# Editing a minibinder against a Brassicaceae HSF-type DNA-binding domain-containing protein

The target was an HSF-type DNA-binding domain-containing protein from Brassicaceae.

Target sequence: MALNFPKGIAAFHVKVYKVVEDPSTDAIISWGKDNNSFVIWNLEELISSKILWRFHCMKFPEFHSELRYYGFQRIKNGSGELEFGNEDFVRGQPERLKNMVMRAMSKNRAKFNAREAVKDLQSLKI

Starting minibinder: SFDEKFASLNKEQQIKFILMMQREALIMFSFKFARIEKEIEKARKKGNEEMVRELEAMREDLRRDKRETLRSFREMLEAVQ

Predicted starting complex, target first:
């Protein structure tokens, strides 16, 4: 009955989930119709209300970058609102957020391995 | 799928992946702490004590997130070793 939120590595995702689920913020930010995304209905109010501070972000570009880094994708909708989602960001299933983090970091691994390869070459030549 | 890809890695590869995740998380935390400290300094210079209190609370929440994240990486490393 009680939802089991992951701890640690999914802290950002848990914070997003909780804000999106919070009915007091529904006029600003809430679940999308398929329950695997969220919609920002009022970007100006999102900023002025300091909701972004709950994510340790102060400006929207910072929040947007973190969303992309951690596996949220922009979703096209017919009305043009900002909508972000992921197959593992599911209403009622917060335990999936750990998999979301792991999958996102796996996709980021190519960038990490390229940086390490460059470091290895540099240490040999220095 | 990711689950299949991760399970197909040997122990050494799994450890390297977890250490990579830890490194990236620490970089992220370092960036956020530096920004919060800069904003606290700005608020103090303006005498905005309410803003300072709010930012200090955010910093403490971030410290808690970092501790829990590092604990999770420790547990993950122990589980694969």
């Amino acid at each position: 009955m009680a939802l089991n939120f992951p701890k640690g590595i999914a802290a950002f995702h848990v914070k997003v989930y909780k804000v999106v689920e919070d009915p007091s913020t529904d006029a600003i930010i809430s679940w999308g119709k398929d329950n695997n995304s969220f919609v920002i209905w009022n970007l100006e109010e999102l900023i002025s209300s300091k909701i972004l501070w709950r994510f340790h972000c102060m400006k929207f570009p910072e929040f947007h970058s973190e969303l992309r880094y951690y596996g949220f994708q922009r979703i096209k909708n017919g009305s043009g609102e900002l909508e972000f989602g992921n197959e593992d960001f599911v209403r009622g299933q917060p335990e999936r957020l750990k998999n979301m983090v792991m999958r996102a970091m796996s996709k980021n691994r190519a960038k990490f391995n390229a940086r390490e390869a460059v470091k290895d070459l540099q240490s040999l030549k220095i | 799928s990711f689950d299949e890809k991760f399970a197909s890695l040997n122990k050494e590869q799994q450890i390297k992946f977890i250490l990579m995740m830890q490194r990236e998380a620490l970089i992220m935390f370092s960036f956020k702490f530096a920004r919060i400290e800069k904003e606290i300094e700005k608020a103090r210079k303006k005498g905005n004590e309410e803003m300072v209190r709010e930012l200090e609370a955010m910093r403490e929440d971030l410290r808690r997130d970092k501790r829990e994240t590092l604990r999770s990486f420790r547990e993950m490393l122990e589980a694969v070793q």

All structures and outcomes described here were computed, not measured by experiment.

## Trial 1: K32Q

Binder Lys32, in helix 2, formed a salt bridge with target Glu66, hydrogen-bonded to the Phe55 backbone and lay against His56. K32Q was predicted to destabilize the complex. Glutamine only grazed Glu66, and the binder shifted. Lysine's charge and reach probably anchored this region.

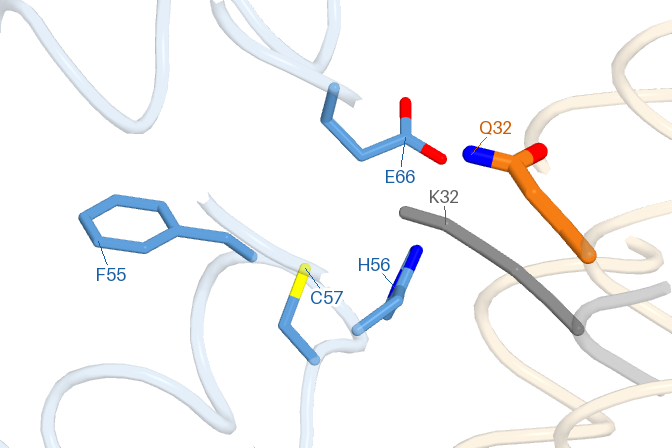
K32Q near target Phe55, His56 and Glu66, with the old side chain gray, the new one orange and target residues blue. Dashes in these pictures mark polar contacts in a single prediction; the description keeps to bonds found in a majority of the models.

## Trial 2: M21N

Met21, in binder helix 2, rested against target Met102 and Met105. The binder bearing M21N was predicted to engage the target about as tightly as the running best, which stayed in place. Asparagine kept Met105 and hydrogen-bonded to Asn108, perhaps offsetting the lost Met102 contact.

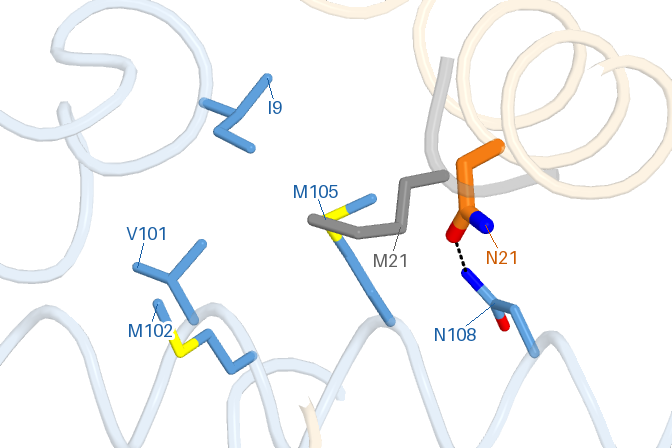
M21N with target Met102, Met105 and Asn108.

## Trial 3: F2V + F73Y

Binder Phe2, in helix 1, touched target Met102, Arg103 and Ser106, while Phe73, in helix 3, touched Ile9. With both edits, predicted binding was less avid. The binder shifted, valine meeting target Asn99 and Met102, and tyrosine meeting Pro6 instead of Ile9. Either the smaller side chain or the added hydroxyl could have disturbed the fit.

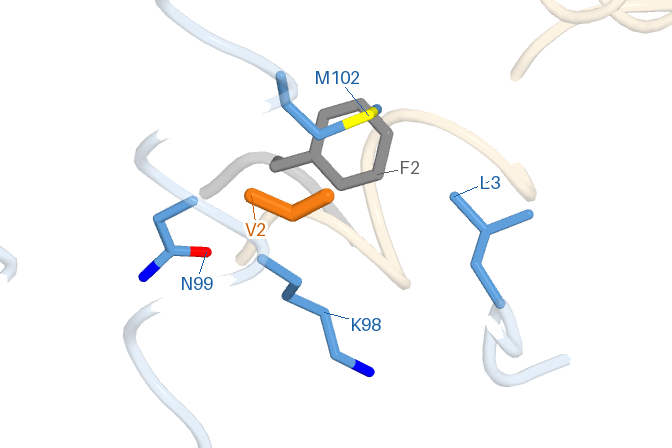
F2V near target Asn99 and Met102, with the old binder laid onto the new pose.

## Trial 4: K5R + R23E

Neither binder Lys5, in helix 1, nor Arg23, in helix 2, had a steady target contact. The variant was predicted to bind worse. Arg5 still had no steady partner and Glu23 only brushed target Phe112, so the contacts did not explain the decline.

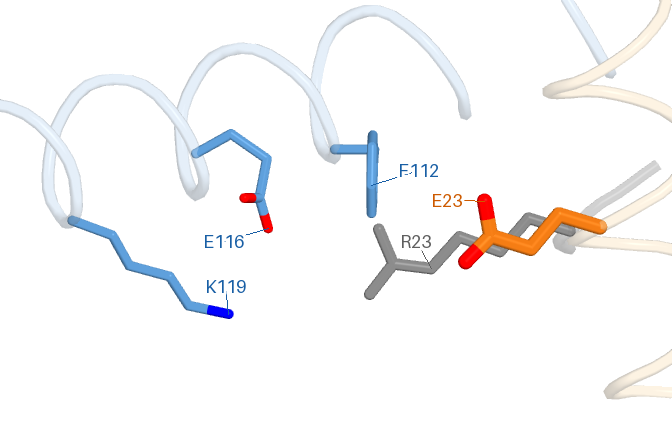
R23E with target Phe112, Glu116 and Lys119.

## Trial 5: T69H

Thr69, in binder helix 3, hydrogen-bonded to the backbone of target Gly8 and touched Ile9. T69H destabilized the modelled complex. Histidine kept both interactions, but binder Phe2 lost target Arg103, and binder Met76 traded Met102 for Ile9. Accommodating the ring may have cost packing elsewhere.

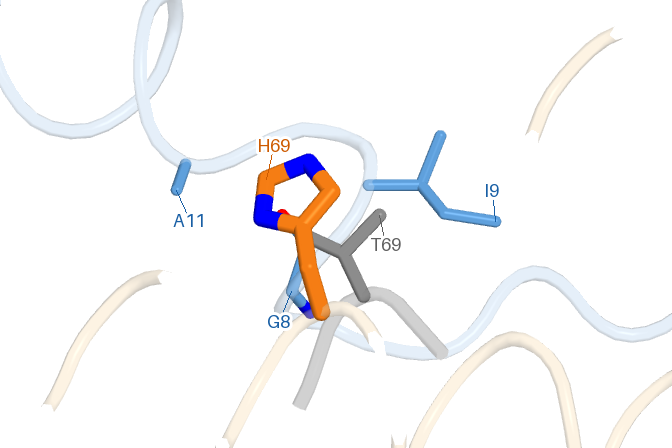
T69H with target Gly8, Ile9 and Ala11.

## Trial 6: R23L + E54V

Binder Arg23 had no steady partner, whereas Glu54, in helix 3, formed a salt bridge with target Lys50 and touched Trp53. The edited binder was predicted to engage less tightly than the running best. Leucine reached target Ala117, and valine kept Trp53 but could not pair with Lys50. The lost salt bridge was a plausible cause, though neither edit was tried alone.

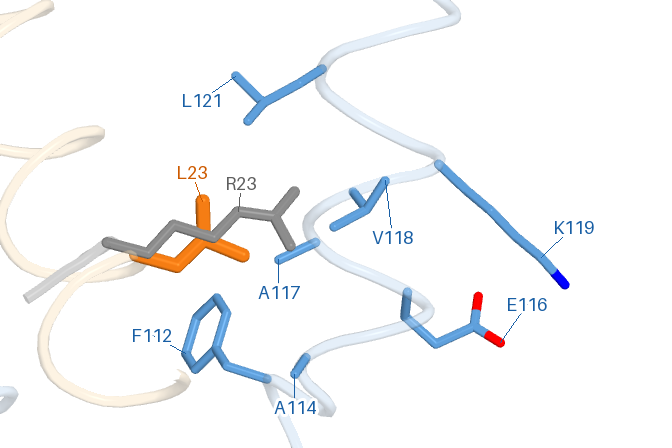
R23L with target Phe112, Ala117 and Leu121.

## Trial 7: E24V + M58L

Binder Glu24, in helix 2, hydrogen-bonded to target Tyr69, and binder Met58, in helix 3, touched target Trp53, His56 and Met58. With E24V + M58L, predicted binding was more avid, and this design became the running best. Valine sat against Tyr69, while leucine retained Trp53 and His56. Compact nonpolar side chains may suit these aromatic surfaces, and valine would avoid the cost of partly burying a charge. The gain could not be assigned to either edit, and came despite binder Asp61 losing its salt bridge to target Lys15.

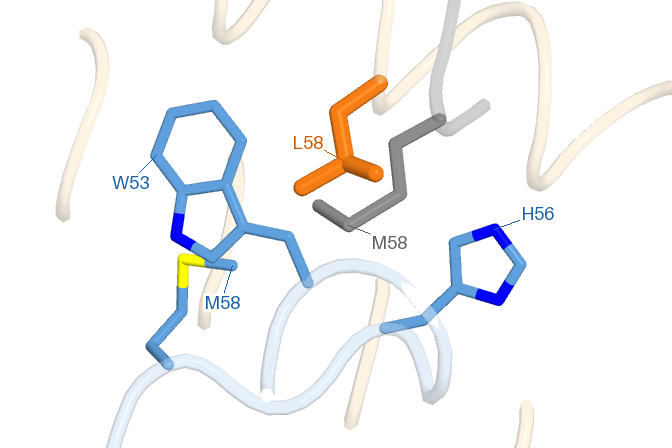
M58L with target Trp53, His56 and Met58.

## Trial 8: D65E

Asp65, in binder helix 3, formed a salt bridge with target Lys15. The D65E variant was predicted to bind about as well and was not kept. Glutamate preserved the bridge, suggesting room for a longer acid.

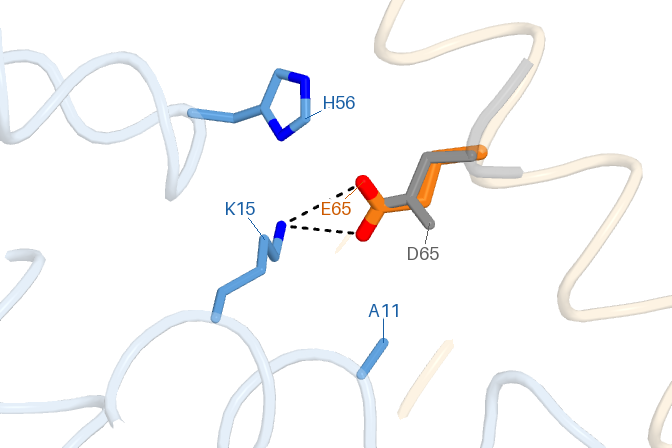
D65E with target Ala11, Lys15 and His56.

## Trial 9: A7G

Ala7, in binder helix 1, made no steady target contact. A7G left the complex's predicted stability essentially unchanged and was not adopted. Glycine had no steady contact either, consistent with a position outside the interface.

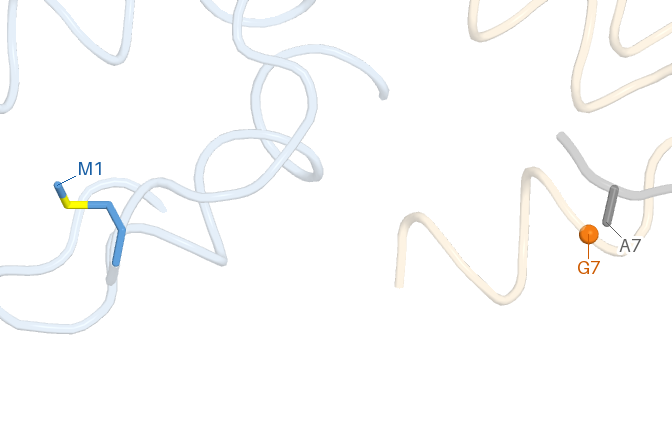
A7G with target Met1.

## Trial 10: M51E + S72N

In binder helix 3, Met51 lay against target Trp53, while Ser72 touched Pro6 and Ile9 and hydrogen-bonded to the Gly8 backbone. The edited binder was predicted to engage less tightly than the running best. Glutamate only skimmed Lys50 and Trp53, and asparagine touched Gly8 without the hydrogen bond. Poorer nonpolar cover of the tryptophan, the lost bond, or both could have been responsible.

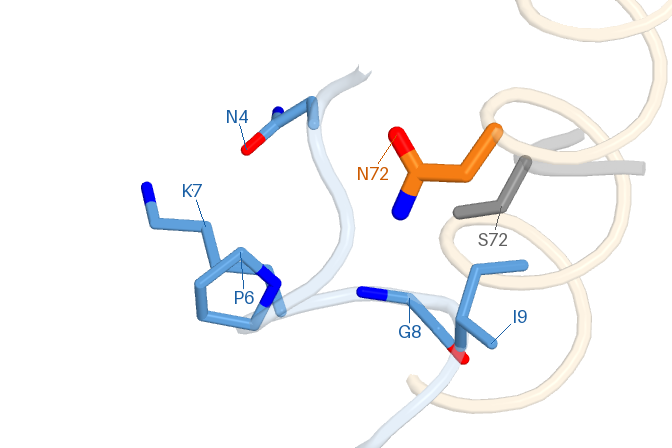
S72N with target Pro6, Gly8 and Ile9.

## Trial 11: L55E + A79L

Also in binder helix 3, Leu55 touched target Trp53, and Ala79 had no steady partner. With these edits, predicted binding was far less avid. The binder shifted, leaving glutamate in marginal contact with target Met58 and leucine with Met1. Replacing a hydrophobic partner of Trp53 with a charge seemed the likelier cause, although A79L could have contributed.

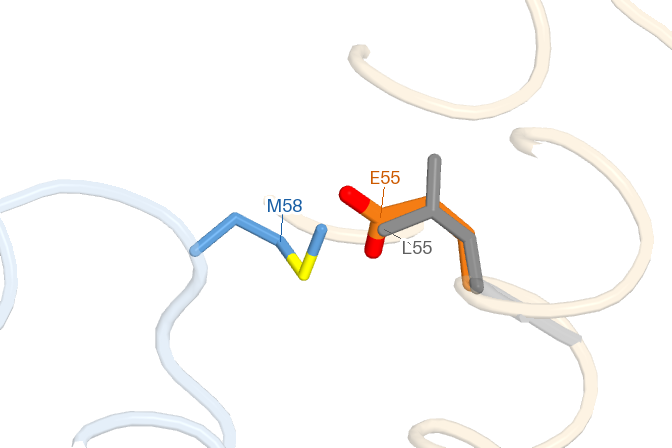
L55E near target Met58, with the old binder laid onto the new pose.

## Trial 12: M20F

Met20, in binder helix 2, touched target Met105, Arg109 and Phe112. The M20F variant was predicted to bind better and became the running best, retaining E24V + M58L. Phenylalanine kept those partners and added Asn108. Its broad, rigid ring probably covered this helical face more fully, and aromatic rings generally sit well beside arginine and phenylalanine.

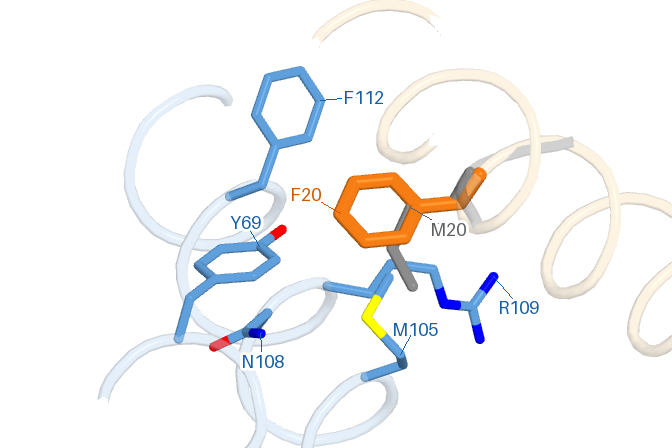
M20F with target Met105, Asn108, Arg109 and Phe112.

## Trial 13: D61S + R71K

In binder helix 3, Asp61 hydrogen-bonded to target His56, and Arg71 had no steady contact. The edits left predicted stability about the same and were not kept. Serine maintained the hydrogen bond and lysine found no steady partner, suggesting that position 61 did not need a charge.

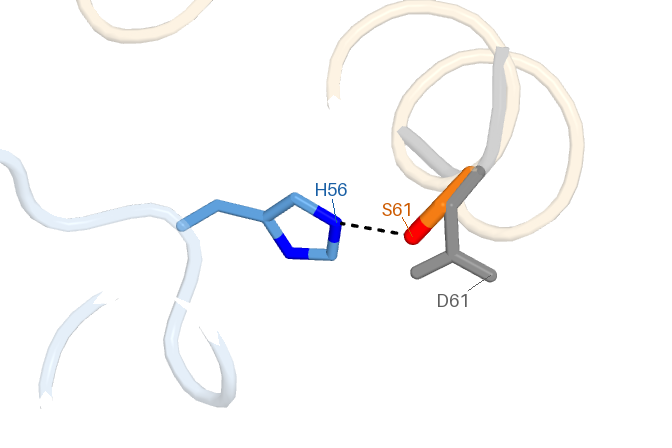
D61S with target His56.

## Trial 14: M28W + S72E

Binder Met28, in helix 2, lay against target Tyr69 and Tyr70, while Ser72 now only brushed Gly8 and Ile9. The edited binder was predicted to engage far less tightly than the running best. Tryptophan left the tyrosines for His56 and Glu66, hydrogen-bonding to the latter. Glutamate touched Pro6 and Lys7 and bonded to the Lys7 backbone. Tryptophan may have been too bulky for methionine's site, but the edits were not separated.

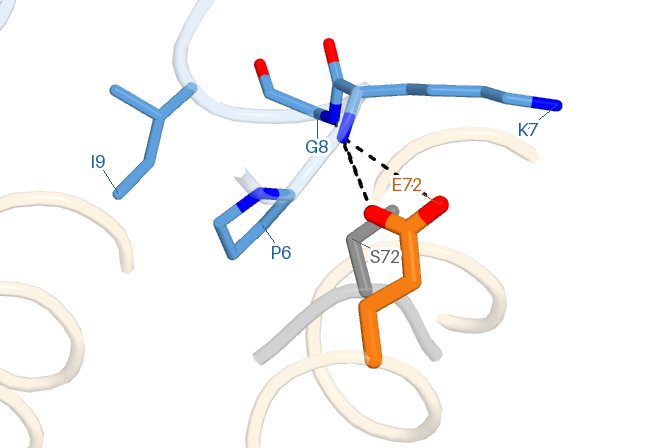
S72E with target Pro6, Lys7, Gly8 and Ile9.

## Trial 15: F17K + M76A

Binder Phe17, in helix 2, spanned target Met102, Met105, Ser106 and Arg109, and Met76, in helix 3, touched Ile9. With both edits, predicted binding was far less avid. Lysine retained only Met102, and alanine met Pro6 instead of Ile9. Both edits removed hydrophobic surface, and lysine also brought positive charge toward an arginine-bearing helix, so either could have hurt.

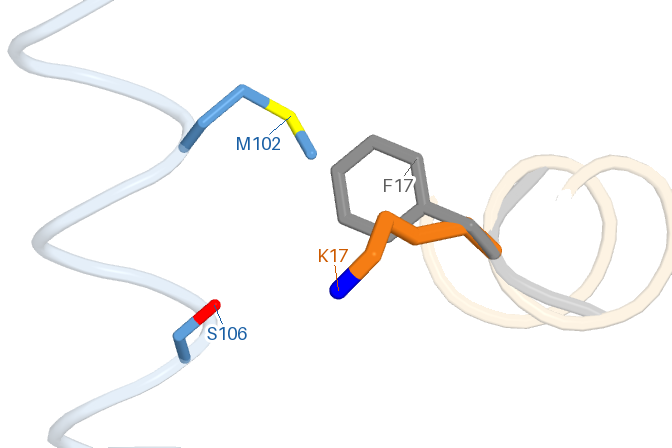
F17K near target Met102 and Ser106, with the old binder laid onto the new pose.

## Trial 16: D65E

In the running best, now carrying Phe20, binder Asp65 paired with target Lys15 and touched His56. The D65E variant was again predicted to bind about as well and was not adopted. Glutamate lost His56 but kept the salt bridge, probably the more important interaction.

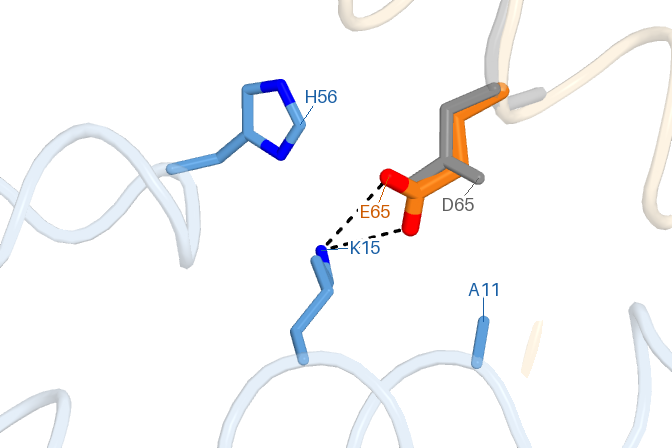
D65E with target Ala11, Lys15 and His56.

## Trial 17: F2M + D61N

Binder Phe2 touched target Met102, Arg103 and Ser106 and bonded through its backbone to Asn99; binder Asp61 hydrogen-bonded to His56. The edits left predicted stability about the same, so the running best stood. Methionine kept all those partners except Ser106, and asparagine kept the His56 bond. Each apparently preserved enough of the original chemistry.

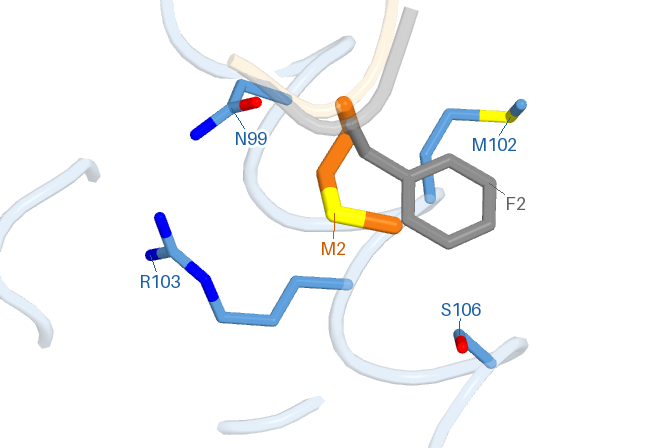
F2M with target Asn99, Met102, Arg103 and Ser106.

## The final design and what the target wants

The overall best carried M20F + E24V + M58L. It had a confidently modelled interface and was predicted to bind far better than the starting design.

Final sequence: SFDEKFASLNKEQQIKFILFMQRVALIMFSFKFARIEKEIEKARKKGNEEMVRELEALREDLRRDKRETLRSFREMLEAVQ

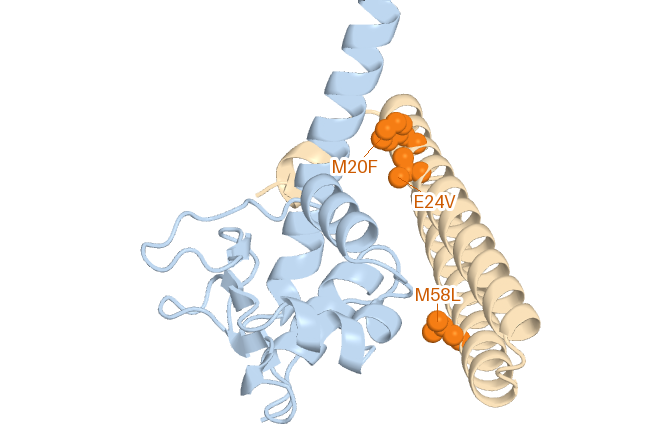
The final complex, with the target pale blue, the binder pale orange and side chains differing from the start as orange spheres.

The predictions favor hydrophobic cover for the target helix running through Met102, Met105, Arg109 and Phe112. Phenylalanines at binder positions 2, 17 and 20 supplied it, with the clearest evidence at 20; methionine at 2 and asparagine at 21 were tolerated. They also favor moderately sized nonpolar side chains against the target's aromatics: binder Val24 and Met28 at Tyr69 and Tyr70, and Met51, Leu55 and Leu58 at Trp53. Binder Phe73 and Met76 covered target Ile9.

Among polar contacts, the predictions favor lysine at binder position 32 for target Glu66, either acid at 65 for Lys15, a small hydrogen-bonding side chain at 61 for His56, and probably glutamate at 54 for Lys50. They argue against glutamine at 32 and histidine at 69. More tentatively, since the evidence came from paired edits, they discourage charges at 17, 51 and 55, tryptophan at 28, and small side chains at 2 and 76.